# Nanobody replacements against high molecular weight rubredoxin

The target was high molecular weight rubredoxin from Actinomycetes, possibly a single domain of it.

Target sequence: MCGHQDAFDDMVDAIDYPMFVVTVASSGRRAGCLVGFASQTSIDPQRFLIGISKRNHTHDIALDADHLAVHLLPKDRLDLAKLFGGHSGYEVDKFTRCEWSEGPHGLPILDGAAFWFAGEILRRIDTGDHDGFLLEPVDGGTRTGSEDPKAWITFSDVHDLEPGRDA

Starting nanobody, numbered sequentially: QVQLQESGGGLVQPGGSLRLSCAASGFTSFYDTMSWVRQAPGEGREWVSTIILIEEAKYYADSVEGRFTIARDNVKNTLYLLMDSLKSDDTAVYYCARGLYGRRPHRFDYWGQGTQVTVSS

Backbone model:
Amino acid sequence: MCGHQDAFDDMVDAIDYPMFVVTVASSGRRAGCLVGFASQTSIDPQRFLIGISKRNHTHDIALDADHLAVHLLPKDRLDLAKLFGGHSGYEVDKFTRCEWSEGPHGLPILDGAAFWFAGEILRRIDTGDHDGFLLEPVDGGTRTGSEDPKAWITFSDVHDLEPGRDA
Amino acid sequence: QVQLQESGGGLVQPGGSLRLSCAASGFTSFYDTMSWVRQAPGEGREWVSTIILIEEAKYYADSVEGRFTIARDNVKNTLYLLMDSLKSDDTAVYYCARGLYGRRPHRFDYWGQGTQVTVSS
């Protein structure tokens, strides 16, 4: 192990980033997960790249899908981040525990999202323990009634959450 | 202050099973990674398995995949390793360890004291 790997770990520890909920539907199944490996990667044409762990159930559904939905959550909806990121070793139908509706291309759209877009999957990229899904935005929306959605859930917001428990 | 305490080790015959537990106190982080690492006598540490709750993902070393299962009980704040089809090569001290999300499974900021697993006929 060399010092460049430790330096990279130090940089990753120092950065903060938005957390998104990604949803998918294919062949009568739906899934969703919390994602932090995500960024806009082109302005024109518009591109957004997300990473989903190869071991995540959502990944398996996404391999057969043509579209994903990406949701940006306001800070007062940490409950949704906890729902979509907090269950391990236990299979839960998350869509019975939140408000959602069917959106474009059959995608589940979370009512609690401040912003969402539906992305066409242009490419799947093997990045290691994740696959990258390169998306072209093809539809989207903003939650009406959000007074001032200037604060979004970030990695630092989920840092101290207790999975599956009240605080 | 974080404390990790393993238990459930012991002597078992080849083909047998054990369940290791790791009780965690002093931290409740949602995004932490939890891992099992083992060390056989005279050998370096060998990563065994990792669970990452934020990704809902479990990872295993090739040497144990299909035989070992990692799980976490968030209510009890306890990490488990269910070990099936044990072989003599699985003999080691097993440690639980905590890392932060995004770090490789060799960089841990907290370790338990370890529990001995011995597979012997």

All structures were computed, and every statement about binding came from a prediction rather than a measurement.

## I54->L and L100->R

Binder I54, in CDR2, lay against target L34, while L100, in CDR3, only grazed target D13 and H159. Predicted binding was much stronger, and this mutant became the incumbent. L54 reached target M19 as well as L34, whereas R100 made only marginal contacts. Leucine may have fitted the hydrophobic patch better, although neither replacement was tested alone.

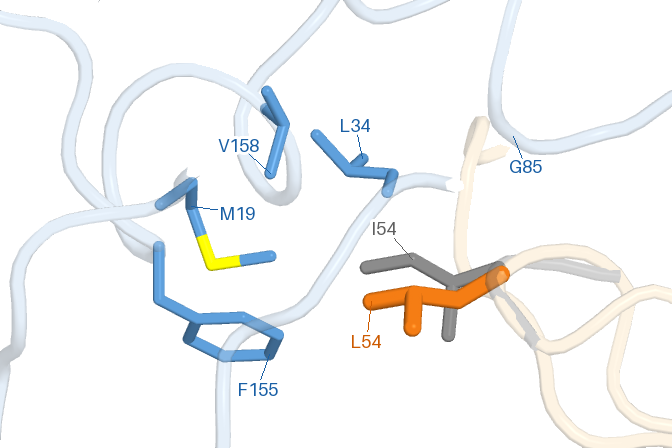
I54->L near target M19, L34 and F155, with the old side chain gray, the new one orange and target residues blue. Dashes in these pictures mark polar contacts in a single prediction; a bond that most other predictions lack is treated as absent in the text.

## L53->W and E56->D

In CDR2, L53 touched target G86 and S88 and shared a backbone hydrogen bond with G86; E56 formed a salt bridge with target K94. The mutant was a far poorer predicted binder and was discarded. No reliable complex emerged. Tryptophan may have crowded the target loop, or the shorter aspartate may have fallen short of the lysine.

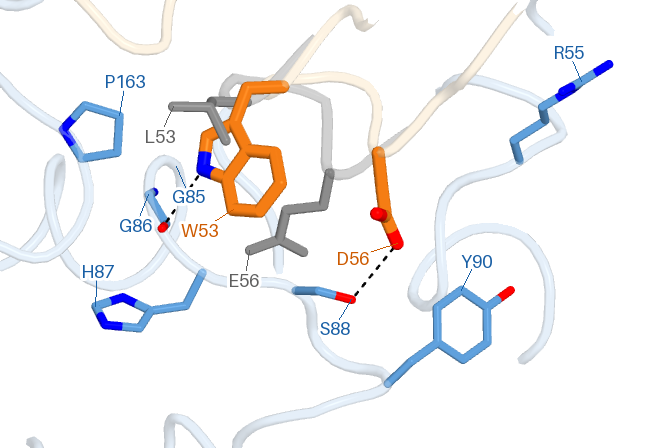
L53->W and E56->D beside target G85, G86, H87 and S88.

## K58->I and R104->S

The backbone of CDR2 residue K58 hydrogen-bonded to target R55, and R104 in CDR3 brushed target D6 and D9. Predicted affinity increased, and both replacements were kept. I58 preserved the backbone bond, while S104 contacted target Q5 and bonded through its backbone to D9. The smaller serine possibly let CDR3 settle against this helix, but its contribution was not isolated.

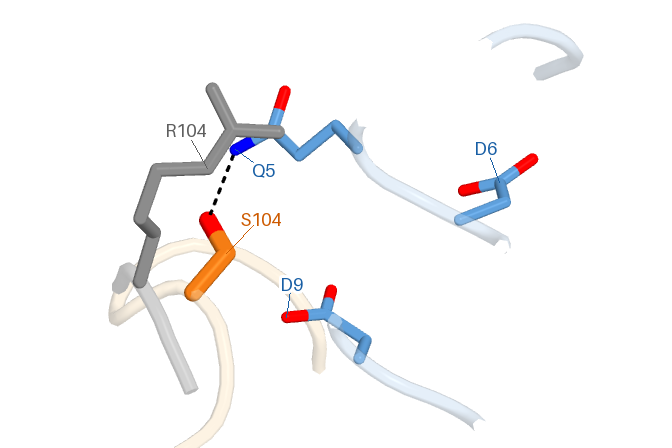
R104->S beside target Q5, D6 and D9.

## R107->P

R107 in CDR3 formed salt bridges with target D9 and D10. With proline, the modelled interaction got weaker, so the incumbent stayed. P107 had no consistent target contact, suggesting that the acidic helix favored a positive partner here.

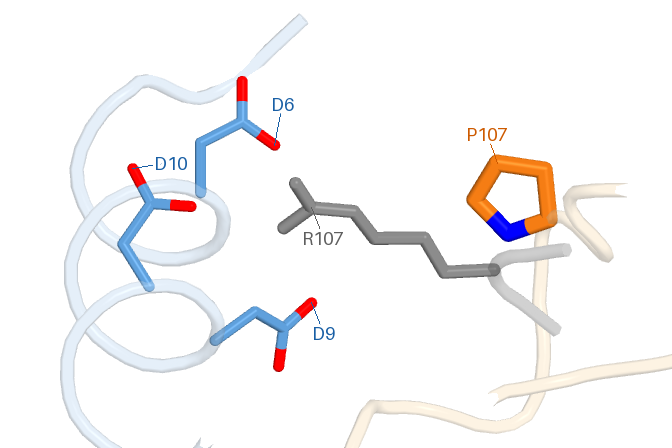
R107->P near target D6, D9 and D10.

## E55->Q and G102->I

E55 in CDR2 touched target S53 and hydrogen-bonded to H130 and, through its backbone, N56. G102 in CDR3 scarcely reached target V12. The pair was predicted to be very harmful and was dropped. The mutant could not be placed with confidence; either the lost charge or the added bulk could have been responsible.

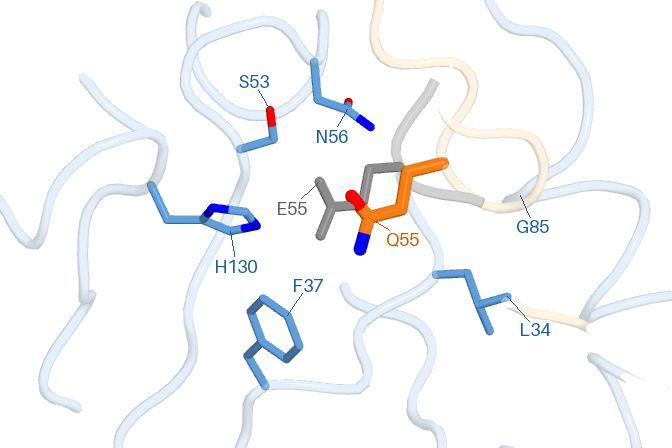
E55->Q, overlaid on the incumbent's pose, near target S53, N56 and H130.

## S29->A

S29 in CDR1 rested against target H159 and hydrogen-bonded to it. Alanine was predicted to be harmless but offered no clear gain, and serine was retained. A29 kept the contact without the hydrogen bonds, which therefore probably contributed little.

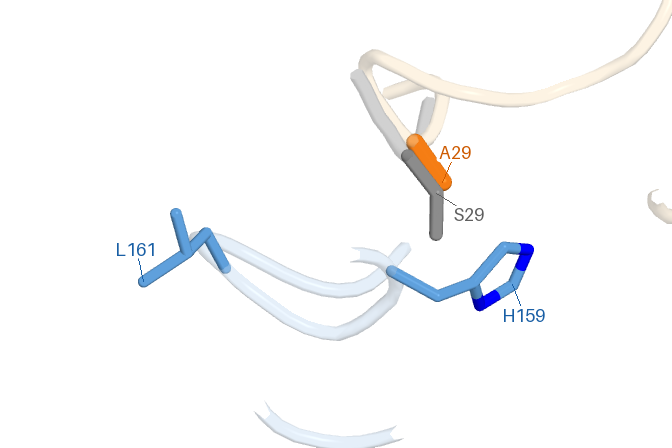
S29->A beside target H159 and L161.

## F30->P and Y101->E

F30 in CDR1 contacted target K82, L161 and P163, with a backbone hydrogen bond to L161. Y101 in CDR3 lay against target F37 and F155. Predicted affinity decreased sharply, and the incumbent stood. No dependable binding mode was found. Proline cannot donate a backbone hydrogen bond, and glutamate would put a charge against aromatic rings; either might have contributed.

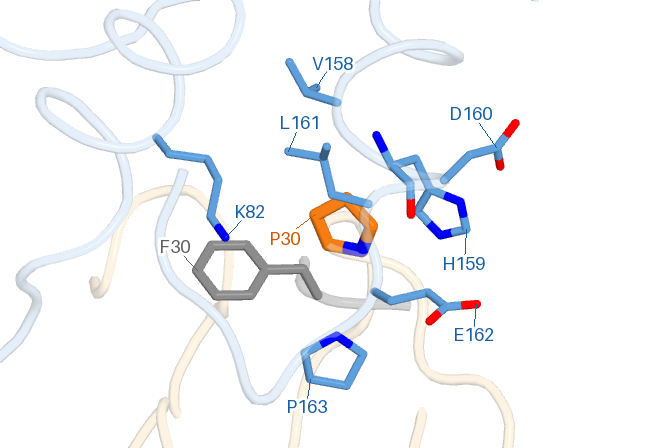
F30->P, overlaid on the incumbent's pose, near target K82, L161 and P163.

## Y31->W

Y31 in CDR1 touched target G85 and V158 and hydrogen-bonded to the G85 backbone. This mutant was a poorer predicted binder and was not kept. W31 additionally reached target K82 and L161 but lost the hydrogen bond, which the wider contact apparently did not repay.

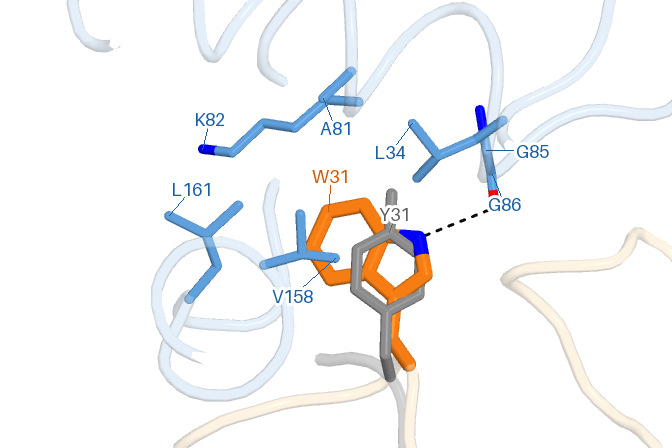
Y31->W among target K82, G85, V158 and L161.

## E55->D and E56->D

Binder E55 engaged target S53, N56 and H130. Its neighbor E56 lay along target G85, H87 and S88, hydrogen-bonded to the G86 and H87 backbones, and paired with K94. Shortening both made predicted binding much weaker, so the glutamates stayed. No trustworthy complex resulted. Because charge was conserved, side-chain reach probably mattered at one or both positions.

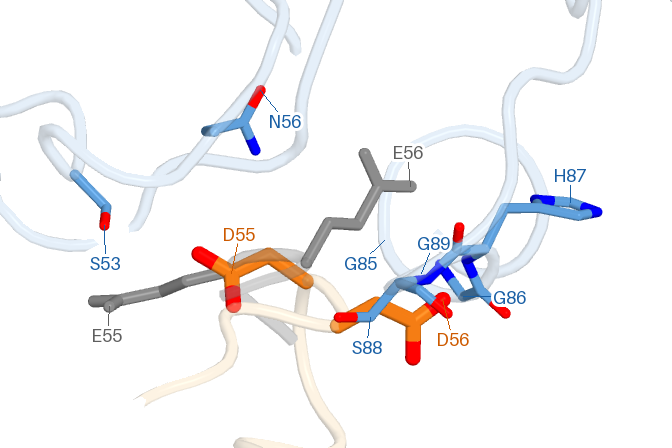
E55->D and E56->D, overlaid on the incumbent's pose, near target S53, N56, G86 and H87.

## F30->R

Binder F30 still contacted target K82, L161 and P163. Arginine was predicted to be helpful and entered the incumbent. R30 only skimmed target K82, G85 and G86, so its own contacts did not explain the gain. Shifts elsewhere may have: binder Y59 hydrogen-bonded to target S53, framework E65 paired with target R55, and binder R100 met target F155, although binder R107 lost its salt bridge to target D9.

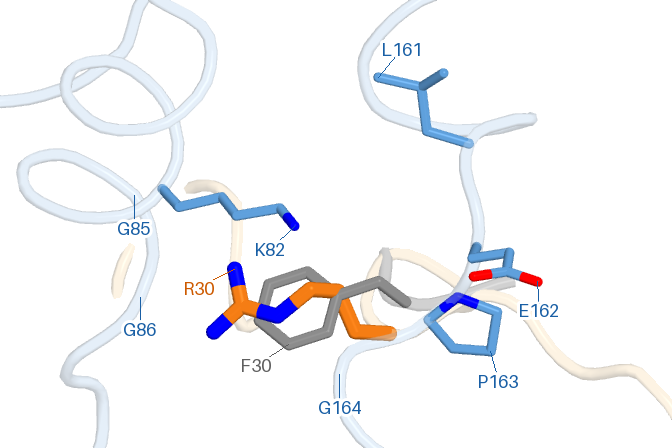
F30->R near target K82, G85, G86, L161 and P163.

## L54->F and S104->N

Binder L54 sat against target M19, L34 and F155, and binder S104 hydrogen-bonded to target D9. The modelled interaction got far weaker, and neither replacement was adopted. F54 left the hydrophobic patch for target G85, and binder E56 lost its hydrogen bonds to the target backbone. N104 still bonded to target D9 and added a bond to Q5. An oversized ring was thus the likelier, though unproven, cause.

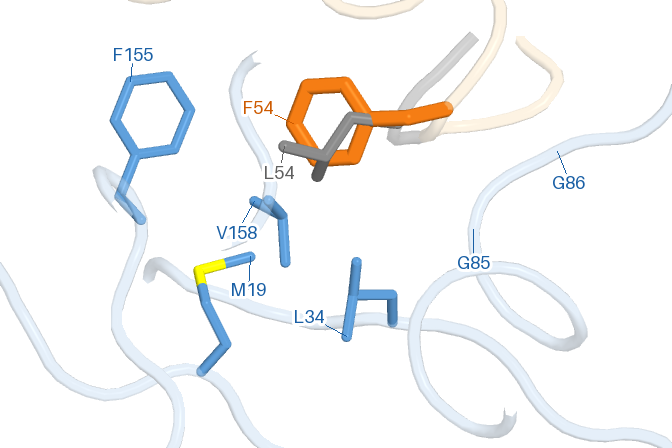
L54->F near target M19, L34, G85 and F155.

## P105->R

P105 in CDR3 had no persistent contact with the target. The arginine mutant was a better predicted binder and became the incumbent. R105 formed a salt bridge with target D129, plausibly putting an idle position to use, and binder F27 gained contact with target E162.

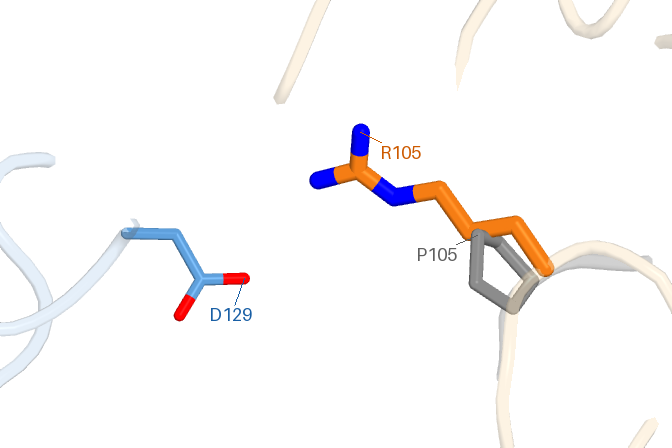
P105->R beside target D129.

## Y31->M and E56->D

Binder Y31 hydrogen-bonded to the backbone of target G85, while binder E56 bonded to those of target G86 and H87 and paired with K94. Predicted affinity decreased greatly, leaving the incumbent unchanged. M31 touched target K82, V158 and H159, and D56 kept only glancing contacts. Losing the polar interactions probably mattered, but the two effects could not be separated.

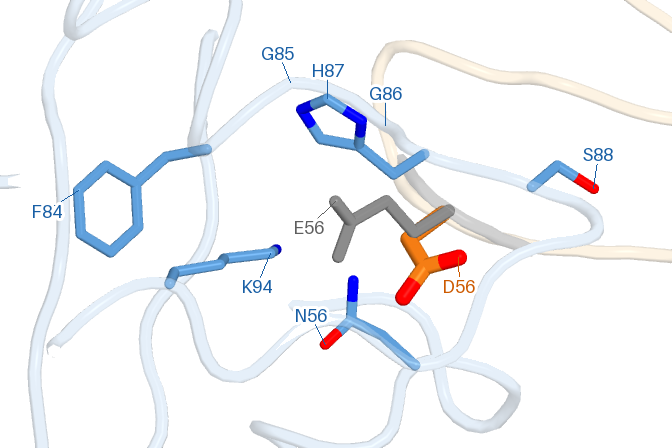
E56->D near target G85, G86, H87 and K94.

## Y101->K

The ring of binder Y101 rested against target F37 and F155. Lysine was predicted to be very harmful and was rejected. The mutant had no convincing placement, perhaps because a flexible, charged chain could not replace aromatic packing.

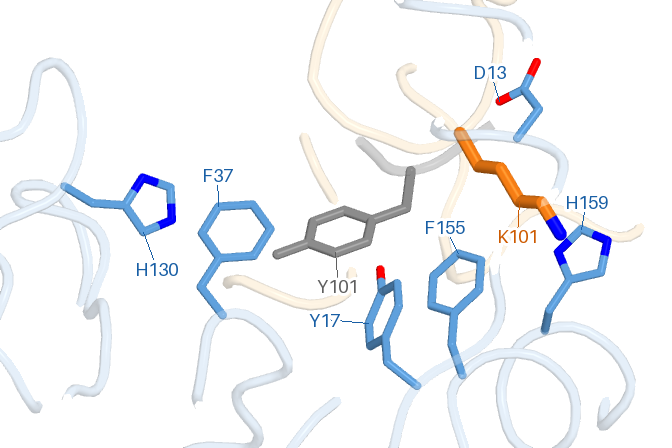
Y101->K near target Y17, F37 and F155.

## Y101->N

Asparagine replaced the same tyrosine, the partner of target F37 and F155. Predicted binding was far weaker, and Y101 was retained. The complex was again uncertain. Since a neutral polar residue also fared poorly, loss of the large ring was a likelier explanation than charge alone.

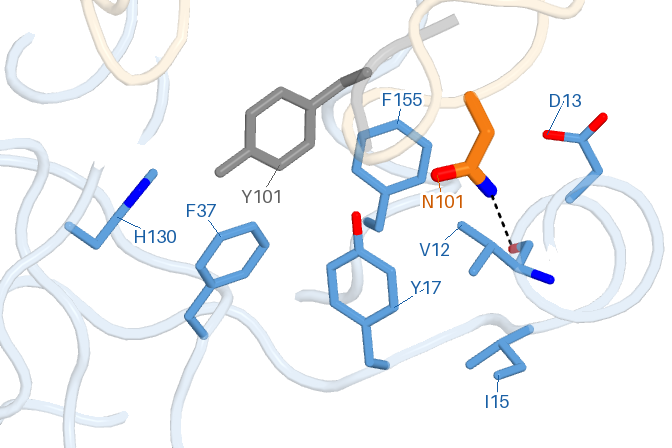
Y101->N near target Y17, F37, H130 and F155.

## Final design and target preferences

The best design carried F30->R, I54->L, K58->I, L100->R, R104->S and P105->R. Its interface was confidently modelled, and its predicted binding was much stronger than that of the starting nanobody.

Final sequence: QVQLQESGGGLVQPGGSLRLSCAASGFTSRYDTMSWVRQAPGEGREWVSTIILLEEAIYYADSVEGRFTIARDNVKNTLYLLMDSLKSDDTAVYYCARGRYGRSRHRFDYWGQGTQVTVSS

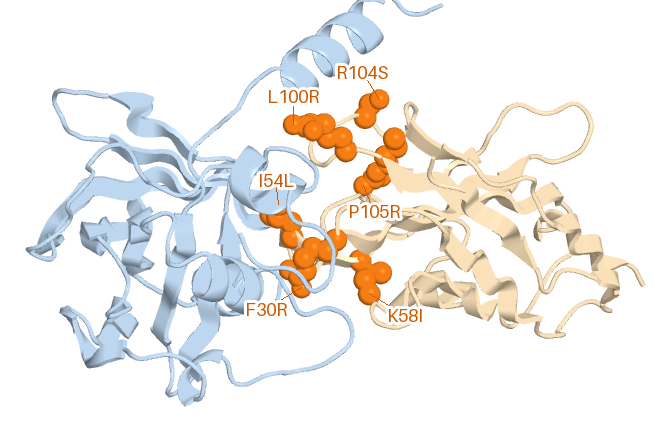
The final complex, with the target pale blue, the binder pale orange and side chains that differ from the start as orange spheres.

In CDR2, the predictions favored leucine at 54 against target M19, L34 and F155, and glutamates at 55 and 56 reaching target H130, the G86–H87 backbone and K94, though all of this evidence came from paired replacements. In CDR3, they favored an aromatic Y101 against target F37 and F155, serine at 104 beside target D9, and arginines at 105 and 107 facing target D129 and D10. In CDR1, they preferred a hydrogen-bonding tyrosine at 31 and arginine over phenylalanine at 30, while 29 tolerated alanine.

The predictions disfavored charged or small polar residues at binder position 101, proline at 107 and tryptophan at 31. They also went against every pair containing a large aromatic at 53 or 54, glutamine or aspartate at 55, or aspartate at 56.